Mutating an antibody Fv against a clostridial DUF177 domain-containing protein

The target is a DUF177 domain-containing protein from Clostridia, possibly a single domain of it: MLDISHALKNPGRIYPLNVEVQLPELEVMGEVVSFENARITGELLGTGENVSVKGTVSADIIAHCARCLAPVRTSMETQVKETFVRPEKAGADSDAYPIVGTEIELEDLAKDALVLDLPMRFLCSEDCKGLCPKCGANRNERSCKCQEGEDNPFAAIRDLFSK

The starting Fv has a heavy chain (HC) and a light chain (LC), each numbered sequentially: VH: EVQLQQSGPELVKPGASVKMSCKASGYTYKNIEFHWVKQKPGQGLEWIGYIYLDTGRTKYNEKFKGKATLTSDKSSSTAYMELSSLASEDSAVYYCARTDYSLELGYWGQGTLVTVSA VL: NIMMTQSPSSLAVSAGEKVTMSCKSSQSVFVSAVKINFLAWYQQKPGQSPKLLIYWGSNRYSGVPDRFTGSGSGTDFTLTISSVQAEDLAVYYCHQARGTSTFGGGTKLEIK

The predicted pose of the binder on its target:
């Protein structure tokens, strides 16, 4: 929770914002991701009964490579501009983030912003060579002399269907 | 396979700055983290920070913010560290290290000795 | 920030003896998205750069002899050398790589 009483008491005044946030592990599109070093930087502005947050959400994302299953750490930034309102003054179907007393939670804002910007899959490299289907070697780390077809247990079946 | 070649030793005066380099050869993937580690004579390893070679984004140990500046040149596969306002406590060996596919520090340079002498 | 505590700070053993050293982190180093404990052990022989011995808590790095065994999970980790050799004289560091990076204070191994 972030105390925002100063912004509520001083409408129109801009306050700097630089807050570390803790984000839970998430499953998105069948992929599990973890977040590290999540942070919101920017500006906090009181607008009467409400407050506005404008800035950048940054984090490192940890997931496994879709091709070789090695762990991937990648850096991510996204922009946010959102308003926090008191629930009793919001409409019944309002999507606005809540003010609780004189505090706000930034974790939901950060989570929503990062999730909207996540890639469909994670790769250790655009040129990732993946795993050898026979020996399981990570082709990005070492050469594998296994040839698909000769050592593949399904190679004989494939040949039958192609002729 | 992968080798990290660091720049040579530096003898500098207090208050000066020094910039050292770490050049990688033989790597096979992108999203490489270059880490920098300080070791004073007879002492342990102290992590300074890392830089993503491809994007230039950095993470620092808070202790070294303002002291160390990390940069990179992806066209030459080289990471750099600049130390500013040098003092006697900055006399140390400075290692660069690089992540492999495990995200652990599989590759280490030979170290750069920095000696701050009045 | 995750703190890393190693014990003992030093020990001396005879060649052929078993050695066990401890590493404890102030927070879990486990990342469930990839099911990995980001805990490594490094060996630094006199006058040399550190070398990776164990990664992900228990995996031996390429070229590391079978006598080196990493174990543990979460916050408590152990490096065991089953039959110490003369060339194992070094300082051993544990290291966490979850978020930022932290080295332990090291365990100095001497051979009697």

All structures and binding effects here are predictions from computer-built interfaces, not measurements.

Trial 1 makes HC Y52->I, LC I36->V and LC G99->E. HC Y52 hydrogen-bonds to target D60 and lies against R73 and S75, LC I36 rests on target P71, and the LC G99 backbone hydrogen-bonds to target E36. The change seems to hurt predicted binding badly, so the starting design remains the current lead. No reliable pose emerges. A lost ring or a new acid near target E36 could be responsible, but the mutations cannot be separated.

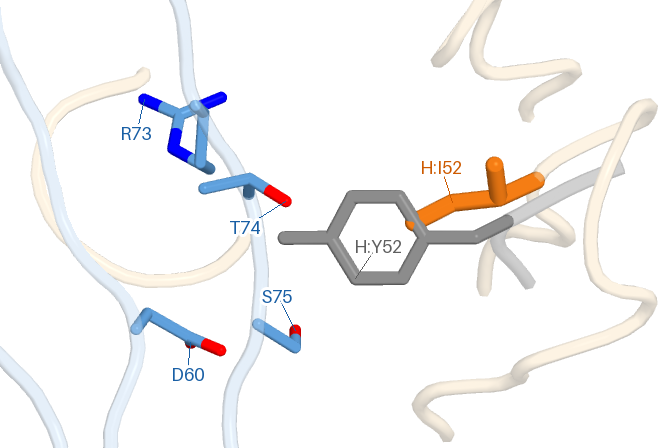
HC Y52->I beside target D60, R73, T74 and S75, with the old side chain gray, the new one orange and target residues blue. Only one of the repeated predictions is pictured each time, with dashes for its possible hydrogen bonds; some don't hold up in repeat predictions, and the text doesn't count them.

Trial 2 combines HC K30->V, HC S102->V and LC V34->Q. HC K30 grazes target C124 and S125, HC S102 grazes target P71, and LC V34 nestles among target I62, A63, H64 and P71. With these on the binder, predicted binding is far below the current lead. The variant cannot be placed with confidence. Polar glutamine may suit the largely nonpolar patch less well than valine.

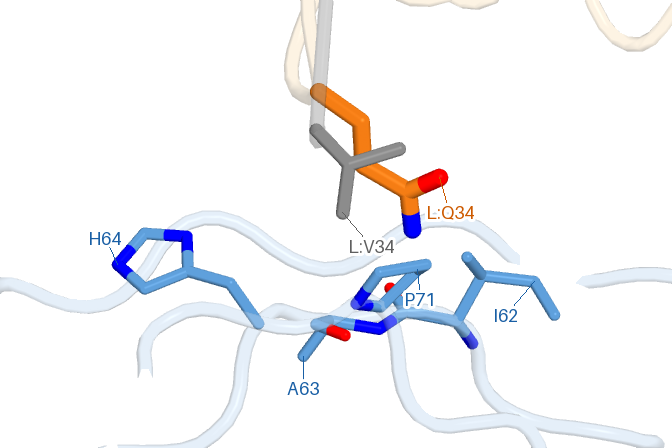
LC V34->Q, overlaid on the earlier pose, with target I62, A63, H64 and P71.

Trial 3 makes HC N31->G and HC L103->G. The asparagine brushes target L123 and C124, while the leucine sits against target P71, V72 and R73. What the pair does, basically, is cut predicted binding sharply. There is no dependable pose, but glycine would remove the leucine's packing and could loosen both loops.

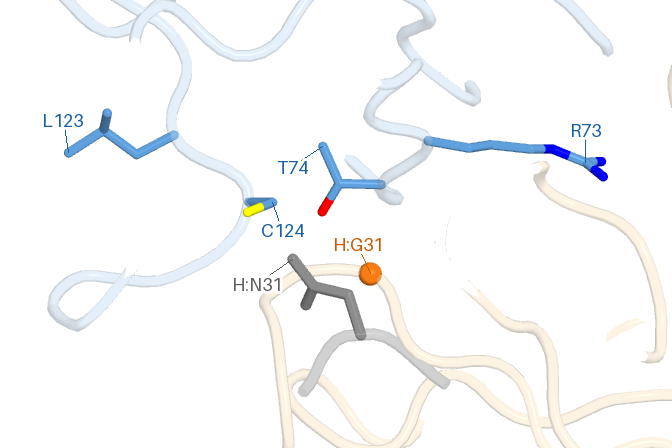
HC N31->G with target R73, T74, L123 and C124.

Trial 4 pairs LC I36->V with LC R98->D. The isoleucine contacts target P71, and the arginine just reaches target E36. Assuming the binder acquires both, the complex is expected to be less stable. The valine still meets target P71, but the aspartate puts a negative charge near target E36. Repulsion is a plausible cause, although contacts also shift elsewhere.

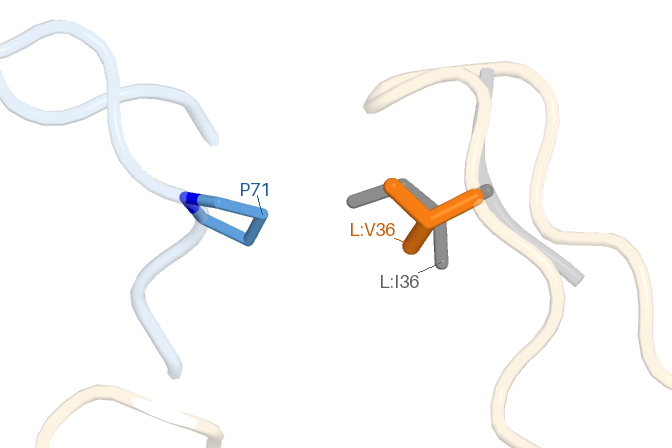
LC I36->V with target P71.

Trial 5 makes HC Y52->T and LC G99->F, replacing the ring at target D60, R73 and S75 and the glycine bonded to target E36. The change seems to do little to predicted binding, and the current lead stays. The threonine has no lasting contact, and the phenylalanine only skims target E36. HC K59 gains a salt bridge to target D60, which may offset the losses.

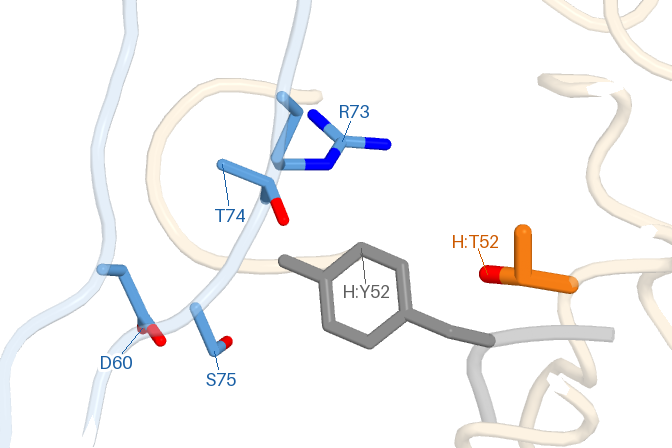
HC Y52->T with target D60, R73, T74 and S75.

Trial 6 makes LC S32->I and LC W56->Y. The serine hydrogen-bonds to target E25, and the tryptophan leans on target P71. With these on the binder, predicted binding is about level with the current lead, so neither is kept. Isoleucine trades the hydrogen bond for packing, and tyrosine still covers the proline, suggesting that either aromatic ring can serve there.

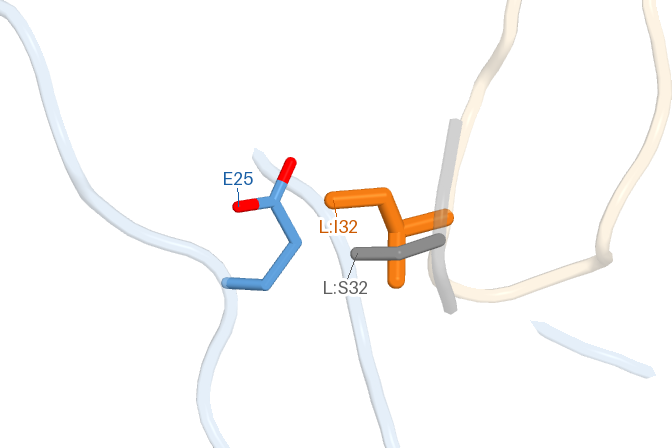
LC S32->I with target E25.

Trial 7 combines HC T28->A and HC Y52->D. The threonine has no persistent partner, while the tyrosine meets target D60, R73 and S75. What the pair does is leave predicted binding roughly as it was, and the current lead stands. The aspartate does not engage the target, but HC K59 again bridges to target D60, perhaps compensating.

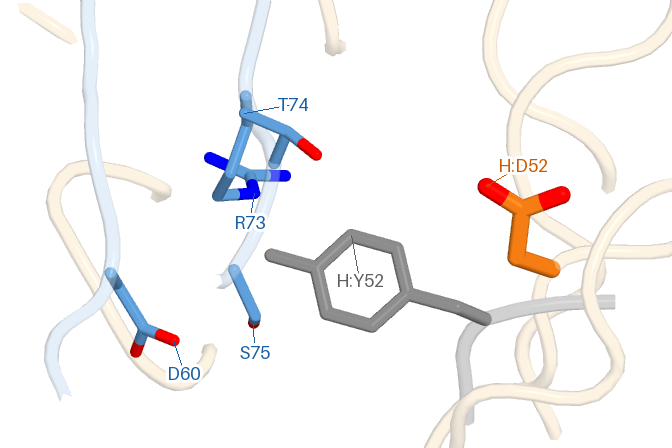
HC Y52->D with target D60, R73, T74 and S75.

Trial 8 makes HC Y52->W and HC Y101->P. The first tyrosine sits at target D60, R73 and S75, the second against target E141. Assuming the binder acquires both, the complex is predicted to be more stable, and this becomes the current lead. HC W52 keeps the hydrogen bond to target D60 and spreads over D60, R73, T74 and S75. HC Y50 gains hydrogen bonds to target N37 and R73, though HC R57 leaves target S75 and E77. The broader ring probably helps, but the proline, which only grazes target P71, may contribute by stiffening its loop.

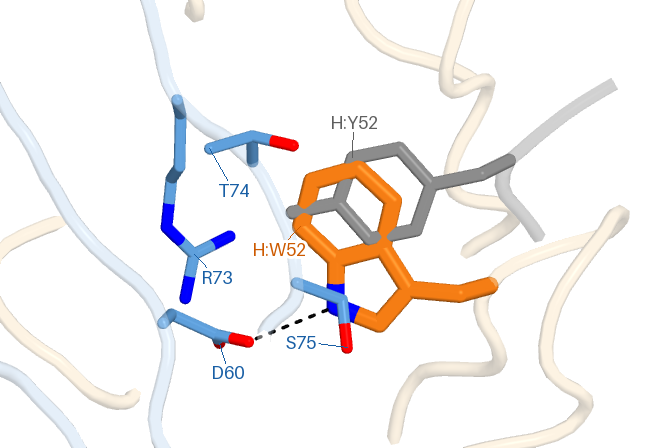
HC Y52->W with target D60, R73, T74 and S75.

Trial 9 makes HC E33->F, HC Y50->K and HC L103->I. The glutamate forms a salt bridge with target R73, the tyrosine hydrogen-bonds to target N37, D60 and R73, and the leucine rests on target P71 and R73. The change seems to hurt predicted binding. The Fv adopts a different pose, with HC F33 against target V115 and L116, HC K50 bonded to the target L116 backbone, and HC I103 brushing target R121. Disturbing so much around target R73 probably undermines the earlier arrangement.

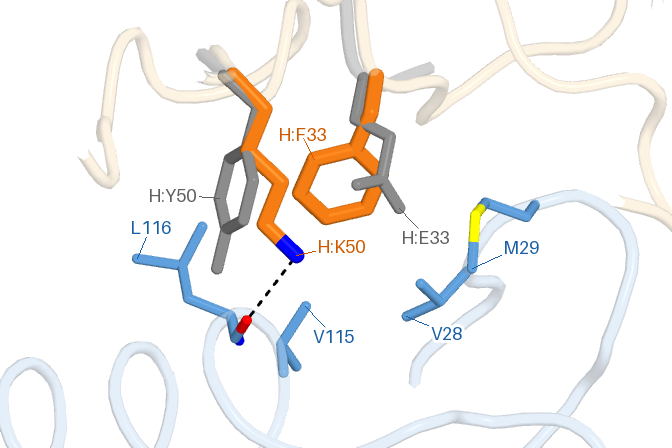
HC Y50->K and HC E33->F with target V28, M29, V115 and L116, the old binder overlaid on the new pose.

Trial 10 pairs HC R57->Q with HC L103->D. The arginine now forms a salt bridge with target D60 and contacts N37, S58 and A59, while the leucine covers target P71 and R73. With these on the binder, predicted binding falls far below the current lead. No trustworthy pose results. Losing a charge pair and putting an acid into a nonpolar contact could both be costly.

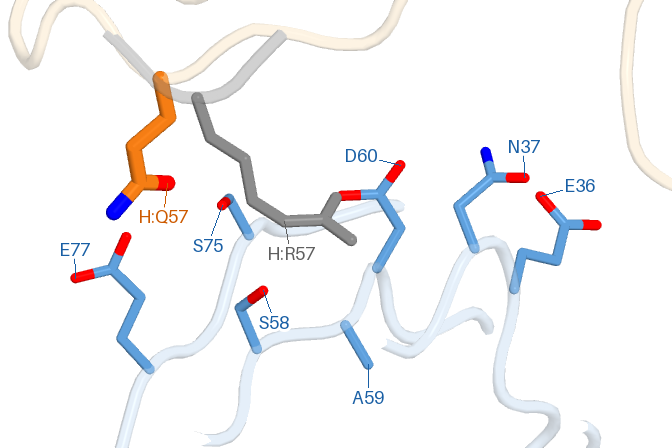
HC R57->Q, overlaid on the earlier pose, with target residues including N37, S58, A59 and D60.

Trial 11 makes HC N31->D, HC Y50->W and LC S32->N. HC N31 hydrogen-bonds to target T74, HC Y50 to target N37, D60 and R73, and LC S32 to target E25. What the set does, basically, is reduce predicted binding. The aspartate and asparagine preserve their predecessors' bonds, whereas the tryptophan merely lies against target D60. The missing tyrosine hydroxyl is therefore the likeliest cause.

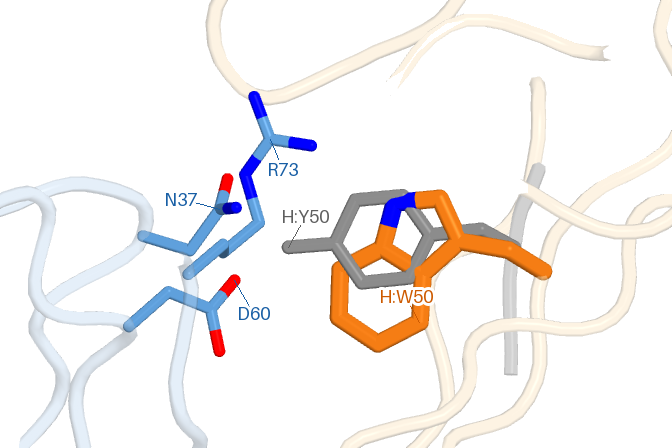
HC Y50->W with target N37, D60 and R73.

Trial 12 makes HC T55->N and HC K59->W. The threonine scarcely reaches target S75. The lysine pairs with target E20 and touches N37, but sits near the positive target R39. Assuming the binder acquires both, the modelled complex is more stable, and the variant becomes the current lead. HC N55 hydrogen-bonds to target S75, and HC W59 lies across target E20, N37 and R39. Wider packing, relief of repulsion and the new bond together seem to outweigh the lost salt bridge.

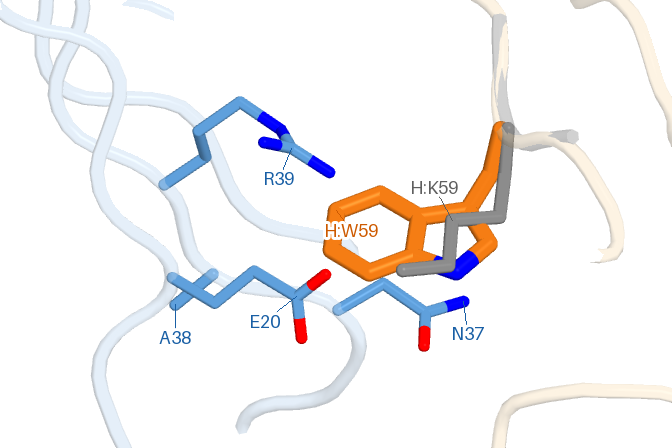
HC K59->W with target E20, N37, A38 and R39.

Trial 13 combines HC L103->A, LC Y55->W and LC G99->N. The leucine contacts target P71 and R73, the framework tyrosine has no regular partner, and the glycine backbone bonds to target E36, N37 and R73. The change seems to hurt predicted binding severely. No pose is convincing, but alanine is plausibly too short to replace leucine, and asparagine may alter the LC loop.

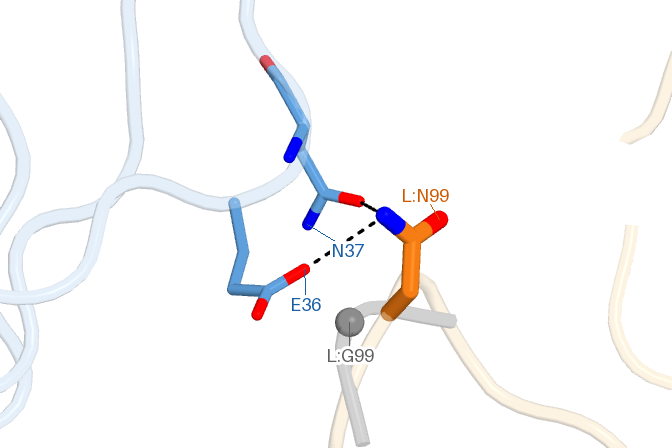
LC G99->N with target E36 and N37.

Trial 14 makes HC L103->I and LC A33->L. HC L103 rests on target P71 and R73, while LC A33 fits against target V32, V33 and S34 and bonds through its backbone to target E25. With these on the binder, predicted binding is far down from the current lead. HC I103 keeps target R73 but loses P71. LC L33 reaches target I62 and H64, while LC V34 loses target I62 and A63 and LC S32 loses a bond to target E25. The extra bulk may displace this loop, and isoleucine's different branching may also matter.

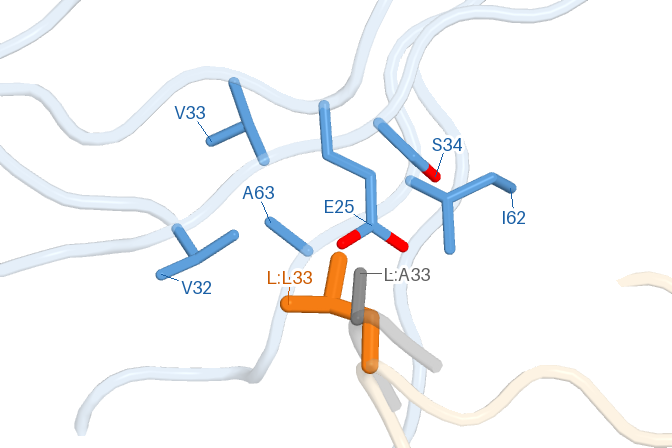
LC A33->L with target E25, V32, V33, S34, I62 and A63.

Trial 15 pairs LC W56->I with LC T100->H. The tryptophan covers target P71, and the threonine brushes target N37. What the pair does is greatly reduce predicted binding. Isoleucine hardly reaches the proline, histidine finds no steady partner, and LC G99 loses its backbone bond to target R73. Since tyrosine is tolerated at LC position 56, the missing aromatic face is a reasonable suspect.

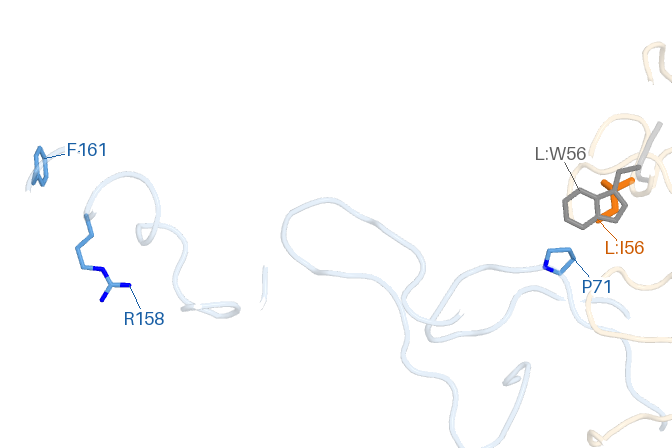
LC W56->I with target P71, R158 and F161.

Trial 16 makes HC E33->Q, HC S102->T and LC A97->N. In the current lead only the glutamate has a steady contact, its salt bridge with target R73. Assuming the binder acquires all three, the complex is predicted to be more stable, making this the current lead. The glutamine only skims target D60 and R73, and the threonine stays unengaged. The LC N97 backbone bonds to target R73, and HC R57 gains contacts at target A59, S75 and E77. Other hydrogen bonds disappear, so the contacts do not clearly explain the gain.

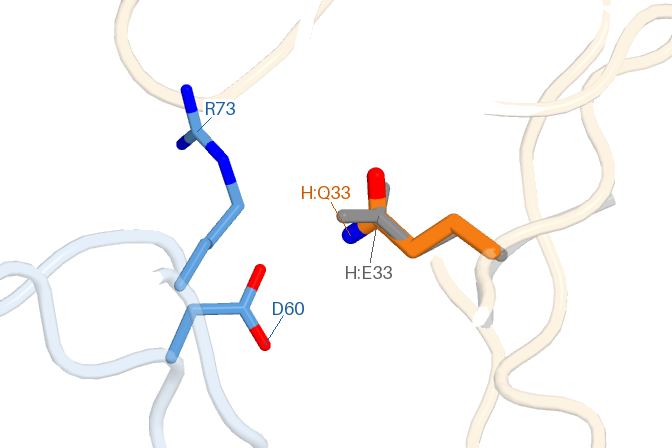
HC E33->Q with target D60 and R73.

Trial 17 makes HC W52->Y and HC R57->F. The tryptophan spans target D60, R73, T74 and S75, and the arginine pairs with target D60 while contacting N37, S58, A59, S75 and E77. The change seems to hurt predicted binding. Tyrosine no longer covers target R73, and phenylalanine keeps only packing against target S58 and S75. The smaller ring and the loss of arginine's polar bonds may both contribute.

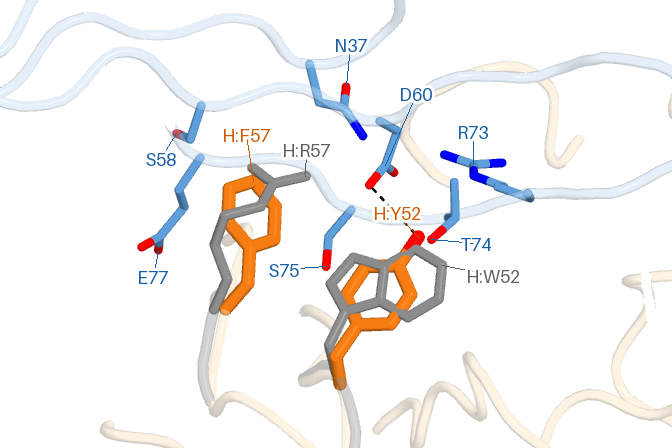
HC R57->F and HC W52->Y with target N37, S58, D60, R73, T74, S75 and E77.

The best design overall comes from trial 16 and is predicted to bind far better than the start, with a confidently modelled interface. It carries HC E33->Q, HC Y52->W, HC T55->N, HC K59->W, HC Y101->P, HC S102->T and LC A97->N.

Its sequence is: VH: EVQLQQSGPELVKPGASVKMSCKASGYTYKNIQFHWVKQKPGQGLEWIGYIWLDNGRTWYNEKFKGKATLTSDKSSSTAYMELSSLASEDSAVYYCARTDPTLELGYWGQGTLVTVSA VL: NIMMTQSPSSLAVSAGEKVTMSCKSSQSVFVSAVKINFLAWYQQKPGQSPKLLIYWGSNRYSGVPDRFTGSGSGTDFTLTISSVQAEDLAVYYCHQNRGTSTFGGGTKLEIK

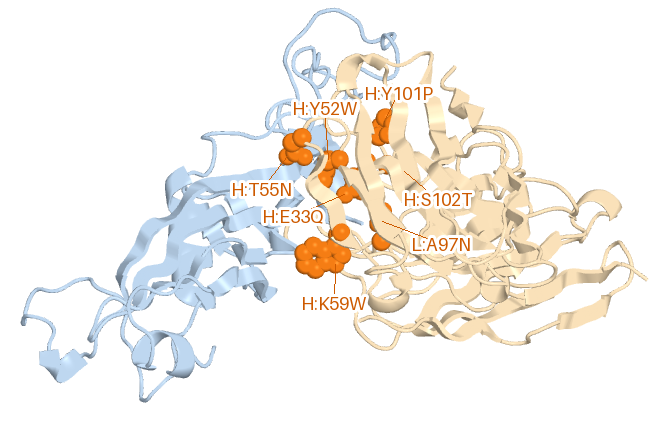
The whole final complex, with the target pale blue, the binder pale orange and side chains that differ from the start as orange spheres.

The predictions favor a binder that surrounds target D60 and the stretch from P71 to S75 with rings and hydrogen-bonding groups. That means a hydroxyl at HC Y50, a broad ring at HC W52 and a long, positive side chain at HC R57. They also favor HC N55 bonding to target S75, HC W59 spanning target E20 and R39, and HC L103 against target P71 to R73. Every variant that replaces this leucine fares worse, though always alongside other mutations.

On the light chain, the predictions favor small nonpolar residues at LC A33 and LC V34, an aromatic face at LC position 56 over target P71, and a positive LC R98, which forms a salt bridge with target E36 in the final design. They disfavor acids near target E36, extra bulk at LC A33, and loss of the polar groups at HC Y50 or HC R57, while the original salt bridge from HC E33 appears dispensable. Because no mutation is tested alone, each of these preferences remains an inference.